Reading binder mutations against alpha-acetolactate decarboxylase

The target is alpha-acetolactate decarboxylase from Cytophagales.

Target sequence: MKTYTCLAAALIMLASCRHTNAPAETTPANAAAVPNDFLFQYSIIDALLAGVFDGDLPVGKLKEHGDFGIGTFNGLDGEMIVINGKVMKMRANGEIREVPDTVRTPLAFVKFFRPDTVLTIPGPAVTYEKLKTLLSPYLNENKMYAVRLKGNFRKVEARSVAPAPKPYPELAAYLAAGGQTSFSFSDTRGTCIGFVSPVYTARTNVPGYHLHYIDESMRQGGHVFGFEADTLSVEIDRIQGFTIELNTHKDYDKADLDKNRKEELKTVEQKE

Starting minibinder sequence: DEDERRIMERYRRFMREAREKGEASEEEFVDLLVELTEIFLRRGGRDEELREHARRLSLEMLREYAEFKRQ

Predicted complex (target, then binder):
């Protein structure tokens, strides 16, 4: 019974080798497009600051633009981390789950991650601020980068935003009023990912470091305010350009995007 | 530059002592690397030649320390 099936399979495989119409070609290697080294961005940070917490882009379409990124979800329902092509929601109640492709986002930043610089920073006592200093020679202030940090963290200070009730408040006021949960994770192994963006991207993006964390067990994570790490593996991917798809939601059309929100952004980015 | 020379002398002494003893403080190594980087940032963070020099020195120190740790 068992041996007869194996003999038939072997004969078929030998016949298949004769199909070298090799010129036909779009072999996978030849057909591989140079992957887009661009950041894809849906909506802009100033819209989120203005209270535009709903967008029209489903996660399924977002994944067509990258396997690596960060953002949030409609209603401001948690922190997004896109890691190895999986879109995870990290909620204020501490739940972390992969989301269905139909879930929508008001703001997201993704690309296909292709590191061009790899470093190992020896620990212990590598703080977020020490890391920023140590990476500065590798990061031109006028260029954009994706970064991935892996290691053991003695501490990660993070937050996750909470789903907002309608009518949506402006983001900074909402967070100050308790629209987020702060976490302090101890002795955790995991990954920080996100972007380092130049000052001139203000209004559309978050200048400086913007990182989200998730641990190996996918039970701890959020938007990073700080950490202290042991030895870190650091991967840096220089971004060659970016595309912004504007939010098509009616709330975007009504938002006051003329207002200067620089101080609001600092409040949202900084610890507390 | 005198600040860079001072830090590099401290780094050379640190590595010499580490090799003699077969052990080193990783925190002290990181602090030396941070101090060196801060000197370059203060001197002219936008000067591309200076930035490349800082990057090259940082890589050399990281590589040298990693080689020491493998022994």
């Amino acid at each position: 019974m068992k041996t007869y099936t194996c003999l038939a399979a072997a004969l078929i495989m030998l016949a298949s080798c004769r199909h070298t119409n090799a010129p036909a070609e779009t072999t996978p290697a030849n057909a591989a497009a140079v992957p887009n080294d661009f950041l894809f961005q849906y909506s802009i940070i100033d819209a989120l600051l203005a209270g535009v917490f709903d967008g029209d882009l489903p996660v399924g379409k977002l994944k067509e633009h990258g396997d690596f990124g960060i953002g949030t979800f409609n209603g401001l329902d948690g922190e997004m981390i896109v890691i190895n092509g999986k879109v995870m929601k990290m909620r204020a109640n501490g739940e972390i789950r992969e989301v269905p492709d139909t879930v929508r986002t008001p703001l997201a930043f993704v690309k296909f991650f292709r590191p061009d610089t790899v470093l190992t920073i020896p620990g212990p006592a590598v703080t977020y601020e020490k890391l920023k200093t140590l990476l500065s020679p590798y990061l031109n202030e006028n260029k954009m980068y994706a970064v991935r940090l892996k290691g053991n963290f003695r501490k990660v200070e993070a937050r996750s935003v909470a789903p907002a009730p309608k009518p949506y408040p402006e983001l900074a006021a909402y967070l100050a009023a308790g629209g987020q949960t702060s976490f302090s994770f101890s002795d955790t192994r995991g990954t920080c990912i996100g972007f380092v963006s130049p000052v001139y991207t203000a209004r559309t993006n978050v200048p400086g470091y913007h990182l989200h964390y998730i641990d190996e067990s996918m039970r701890q994570g959020g938007h990073v305010f700080g950490f202290e790490a042991d030895t870190l593996s650091v991967e840096i991917d220089r971004i060659q350009g970016f595309t912004i798809e504007l939010n098509t939601h009616k709330d975007y059309d009504k938002a006051d995007l003329d207002k200067n929100r620089k101080e609001e952004l600092k409040t949202v980015e900084q610890k507390e | 530059d005198e600040d860079e020379r001072r830090i590099m002398e401290r780094y050379r002494r640190f590595m010499r002592e580490a090799r003699e003893k077969g052990e080193a403080s990783e925190e002290e190594f990181v602090d030396l690397l941070v101090e060196l980087t801060e000197i370059f940032l203060r001197r002219g963070g936008r000067d591309e030649e200076l930035r490349e020099h800082a990057r090259r020195l940082s890589l050399e120190m990281l590589r040298e320390y990693a080689e020491f740790k493998r022994q």

All structures and binding outcomes here are computed predictions, not laboratory measurements.

Does F29W/R51V make the binder hold the target more firmly than the starting sequence, our working design?

Prediction: No, less firmly. The binder's Arg51 hydrogen-bonds to the backbone of target Ser136 and Leu139 and forms a salt bridge with Glu141. Valine keeps only the packing against target Pro137, and the binder shifts. Trp29 meets target Pro122 as Phe29 does, so R51V seems the likelier cause.

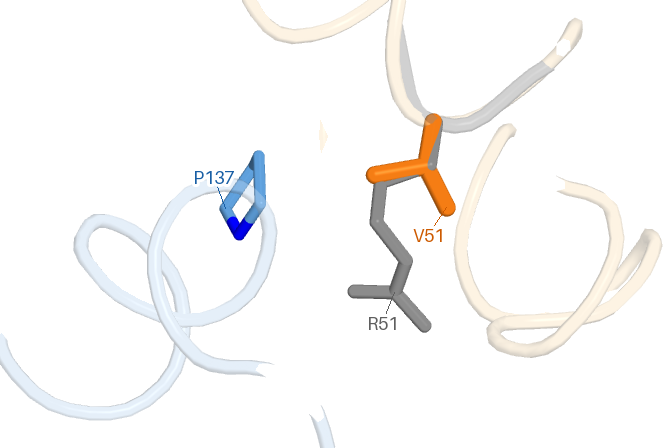
R51V beside target Pro137, with the old side chain gray, the new one orange and target residues blue. Here and below, any dashes link polar atoms that lie close in one sampled model; a bond that most other predictions lack is treated as absent in the text.

What affinity change is expected from A54L/R55V?

Prediction: A decrease. The binder's Ala54 rests on target Pro137, while Arg55 bonds to that proline's backbone and lies against target Tyr138. The mutant cannot be placed reliably, so crowding by leucine and loss of the bond are only possibilities.

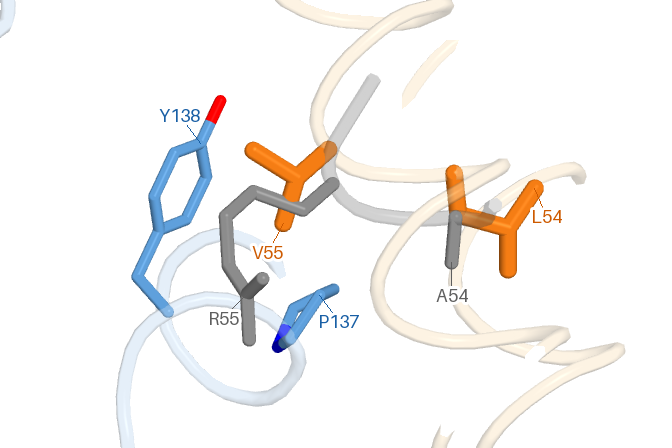
A54L/R55V with target Pro137 and Tyr138.

Does L62M weaken or strengthen the binder's grip?

Prediction: Neither, the grip is essentially unchanged. Leu62 touches target Ile121, whereas methionine touches Pro122. The binder shifts, and its Glu26, Val30 and Leu33 lose packing contacts. Another hydrophobic side chain appears tolerable here, but the working design keeps leucine.

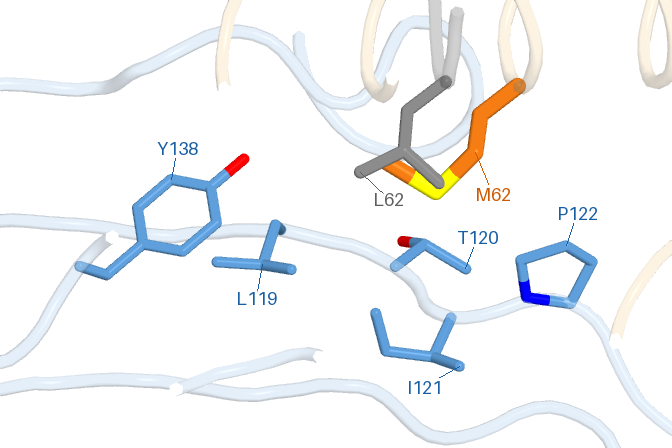
L62M with target Ile121, Pro122 and Tyr138.

Weaker or stronger: the binder with E38Y/L59V?

Prediction: Weaker. Glu38 only grazes target Thr133, while Leu59 leans on target Tyr138. The shorter valine may fall short of that ring, but no dependable structure shows which mutation matters.

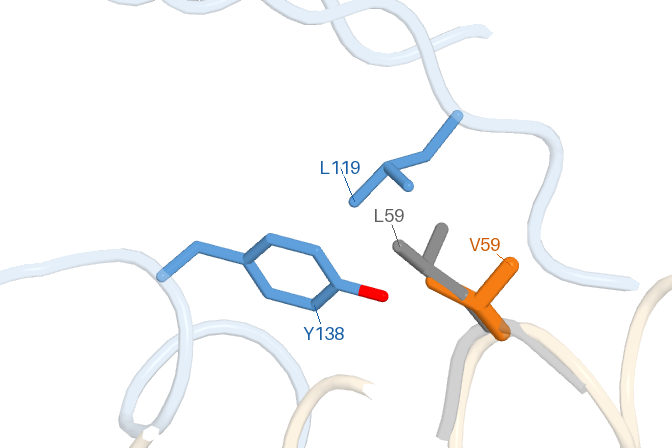
L59V with target Leu119 and Tyr138.

Is T37I/R51N/R55L favourable or unfavourable for binding?

Prediction: Strongly unfavourable. Thr37 sits against target Thr133 and Pro137, and both arginines donate hydrogen bonds to the nearby target backbone. Replacing all three plausibly dismantles this cluster, though the new arrangement is uncertain.

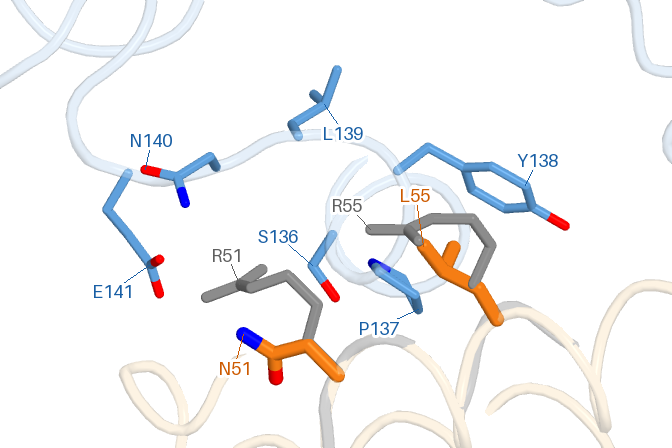
R51N/R55L with target Ser136 through Glu141.

Does E27H/L62K leave the target bound more firmly than the working design does?

Prediction: No, less firmly. Glu27 rests against target Ala125, and Leu62 against target Ile121. A charged lysine could be costly beside that hydrophobic isoleucine, but this design has no trustworthy pose, and histidine may contribute.

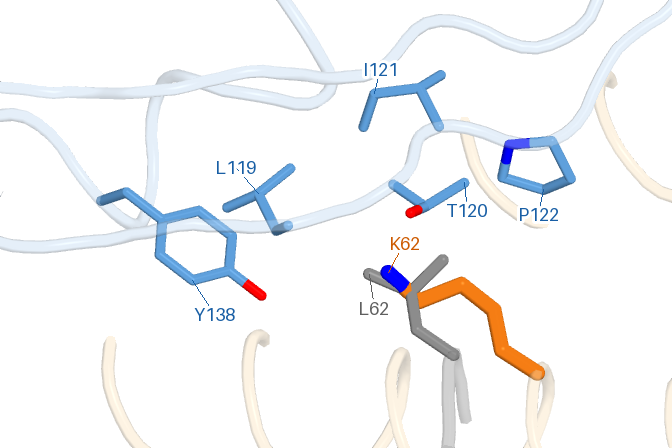
L62K with target Leu119, Ile121 and Pro122.

How is affinity expected to change with V34A/L62V?

Prediction: A large decrease. Val34 fits against target Lys130 and Leu134, and Leu62 against target Ile121. Both mutations shorten hydrophobic side chains and may leave gaps, although where this binder would sit is unclear.

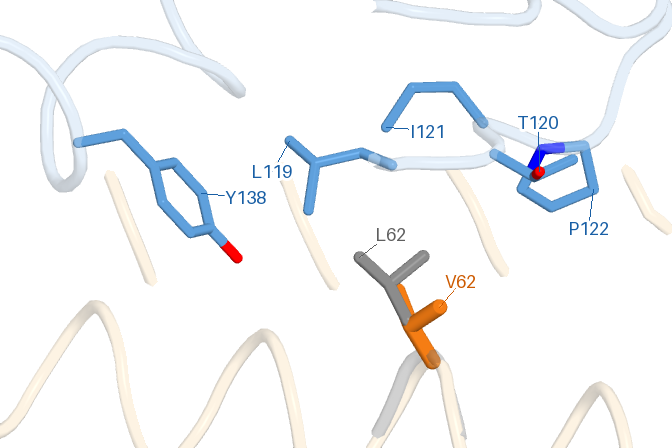
L62V with target Leu119 through Pro122 and Tyr138.

Would E26D/R70A weaken or strengthen the grip on the target?

Prediction: It strengthens it greatly. Glu26 touches target Gly123 but lies near target Asp230, another negative charge. The shorter aspartate keeps the contact without that close approach. Position 70 has no lasting target contact before or after, so reduced repulsion is a reasonable inference, though neither mutation is tested alone. Both enter the working design.

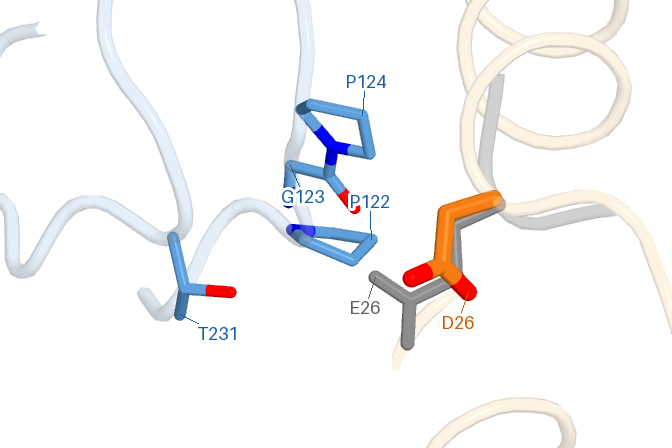
E26D with target Pro122, Gly123 and Pro124.

Is the binder weaker or stronger with R55Y?

Prediction: Neither. Tyrosine keeps Arg55's packing against target Tyr138 but gives up its contacts with Pro137, including the hydrogen bond. Meanwhile, Leu59 gains a backbone hydrogen bond to target Tyr138, and Arg51 loses its bond to target Ser136. These changes may cancel out, and Arg55 stays.

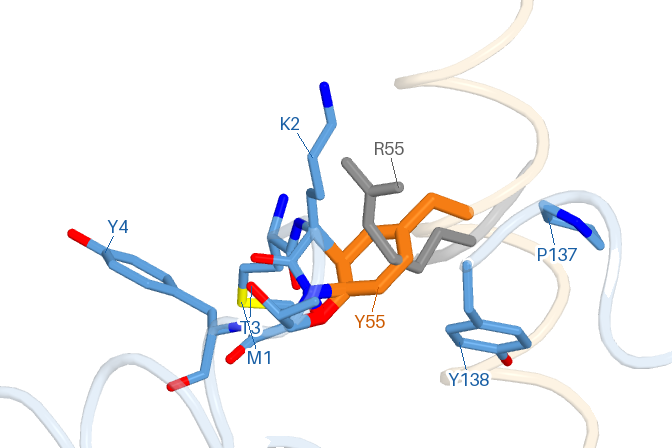
R55Y with target Pro137, Tyr138 and Met1 through Tyr4.

For binding, is E38K/R51Y favourable or unfavourable?

Prediction: Unfavourable. Lys38 meets target Thr133 as glutamate does, but Tyr51 merely brushes the target, without arginine's hydrogen bonds or salt bridge. The binder's Arg46 picks up a bridge to target Glu141, apparently too little to compensate.

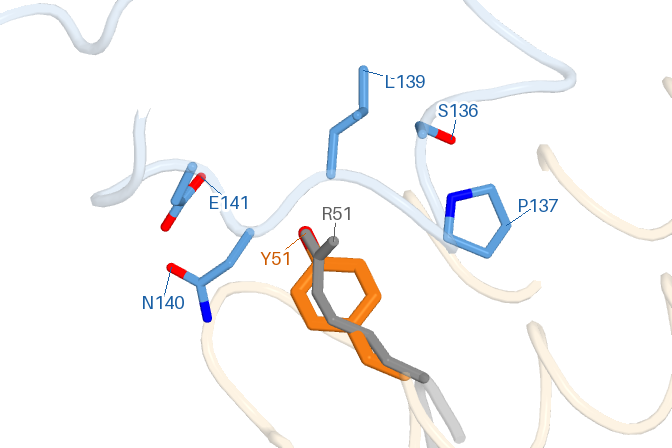
R51Y with target Ser136, Pro137 and Glu141.

Is the target held more firmly with D31F/L33I/R51Q?

Prediction: No, far less firmly. Phenylalanine forfeits Asp31's salt bridge to target Lys130, while Ile33 still meets target Leu134. Gln51 bonds to the target backbone, but the bridge to target Glu141 passes to the binder's Arg46, and Glu27 leaves target Ala125. Losing the Lys130 pairing may matter, though its share cannot be separated.

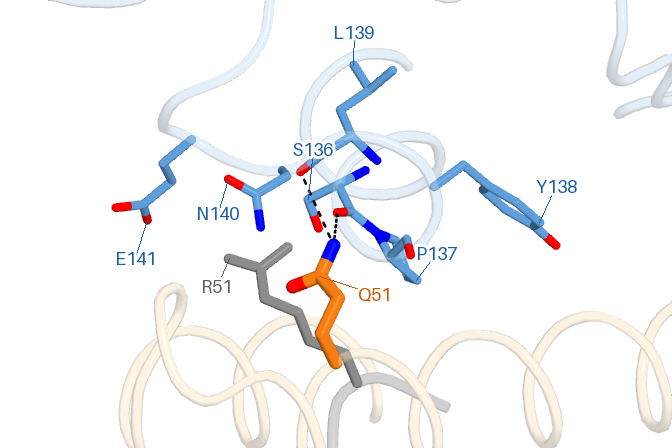
R51Q with target Ser136, Pro137, Leu139 and Glu141.

What is the expected affinity change for R51E?

Prediction: A decrease. Glutamate hydrogen-bonds to target Asn140 but cannot donate to backbone carbonyls or pair with the negative Glu141. The binder's Arg46 takes over that pairing and loses its bond to target Asn142. This single mutation suggests that a positive hydrogen-bond donor suits position 51 better than an acid.

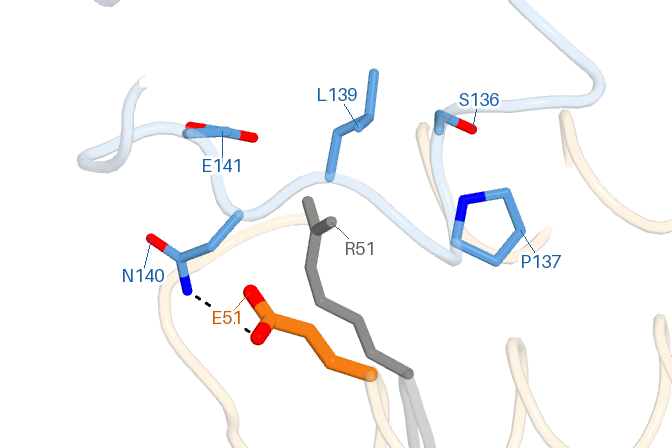
R51E with target Leu139, Asn140 and Glu141.

Does G45P loosen or tighten the binder's grip?

Prediction: It tightens it. Glycine and proline alike only skim target Glu141, while Arg51 gains packing against target Pro137. The contacts explain little, but proline may stiffen the loop between the binder's second and third helices. G45P joins the working design.

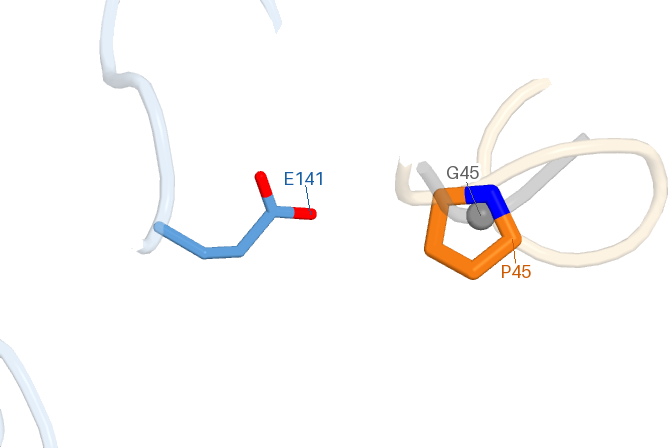
G45P beside target Glu141.

Weaker or stronger: the design carrying D26I/R51V?

Prediction: Much weaker. Asp26 lies against target Pro122 and Gly123, and Arg51 makes polar links to target Leu139 and Glu141. Valine cannot supply those links, but with no reliable pose, the loss cannot be divided between the mutations.

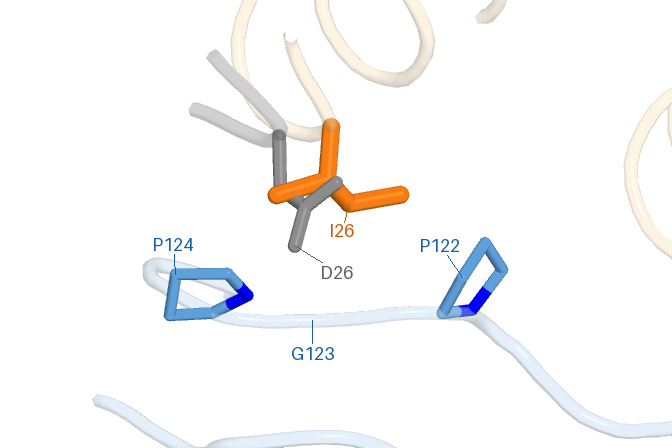
D26I with target Pro122, Gly123 and Pro124.

Would R55Y/L59F be favourable or unfavourable for binding?

Prediction: Unfavourable. Tyr55 preserves packing against target Pro137 and Tyr138. Phe59 touches target Tyr138 as leucine does, adds a backbone hydrogen bond to it and reaches target Leu119. However, Val34 leaves target Lys130, and Arg51 trades its links to target Leu139 and Glu141 for a bond to Pro137. Accommodating both rings may cost more than it returns.

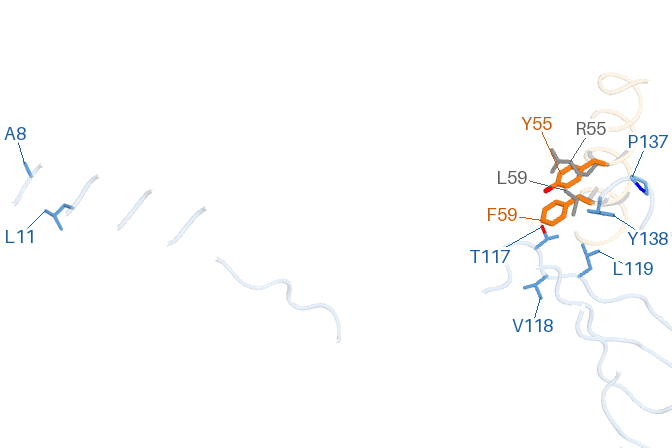
R55Y/L59F with target Leu119, Pro137 and Tyr138.

Does A54Y/S58V/L59D leave the target bound more firmly than the working design does?

Prediction: Yes, more firmly. Tyr54 replaces alanine against target Pro137. Val58 keeps serine's packing against target Tyr138 without its hydrogen bond, while Asp59 keeps leucine's contact with that tyrosine and adds side-chain and backbone hydrogen bonds. Thr37 gains a bond to the backbone of target Thr133, and Phe40 settles against target Ser136 and Pro137. The gains seem to outweigh Arg51's lost links to target Leu139 and Glu141. The three mutations share the credit and are carried forward.

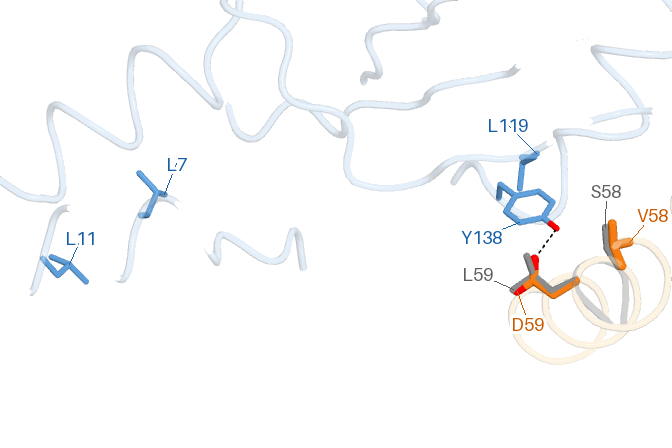
S58V/L59D with target Leu119 and Tyr138.

The best design overall carries E26D/G45P/A54Y/S58V/L59D/R70A and is predicted to bind far better than the start.

Final sequence: DEDERRIMERYRRFMREAREKGEASDEEFVDLLVELTEIFLRRGPRDEELREHYRRLVDEMLREYAEFKAQ

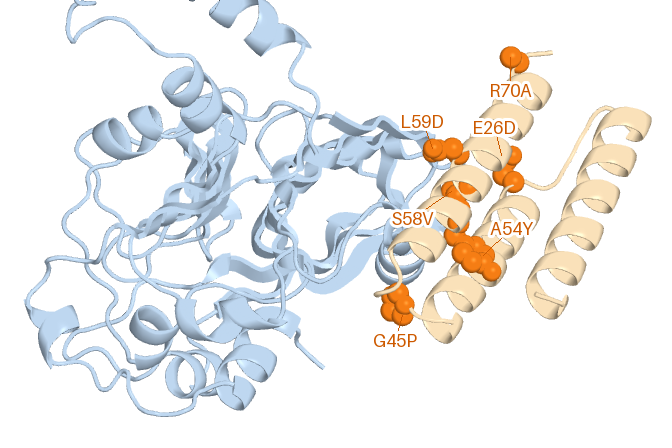
The final complex, with the target pale blue, the binder pale orange and side chains that differ from the start as orange spheres.

The predictions favor a binder whose second and third helices cover two target stretches, Ile121 to Ala125 and Lys130 to Asn142. On the first, they favor hydrophobic or aromatic side chains at binder positions 29, 30, 62 and 65, with leucine or methionine at 62, and a short aspartate at 26 that stays clear of target Asp230.

On the second, they favor hydrophobic residues at 33, 34, 40 and 41, threonine at 37 and an acid at 31 facing target Lys130. Target Pro137 and Tyr138 are best covered by the binder's Tyr54, Val58 and Asp59 as a set, alongside Arg55. Pro45 suits the binder's loop, while Arg46 and Glu48 supply polar partners for target Asn140 to Asn142. Arginine is preferred at 51, since every design replacing it fares worse, although its salt bridge is absent from the best design.

The predictions argue most directly against an acid at 51. More tentatively, because these mutations come in combinations, they also discourage shrinking 34 and 62, charging 62, placing hydrophobic residues at 26 or 31, and pairing aromatic rings at 55 and 59.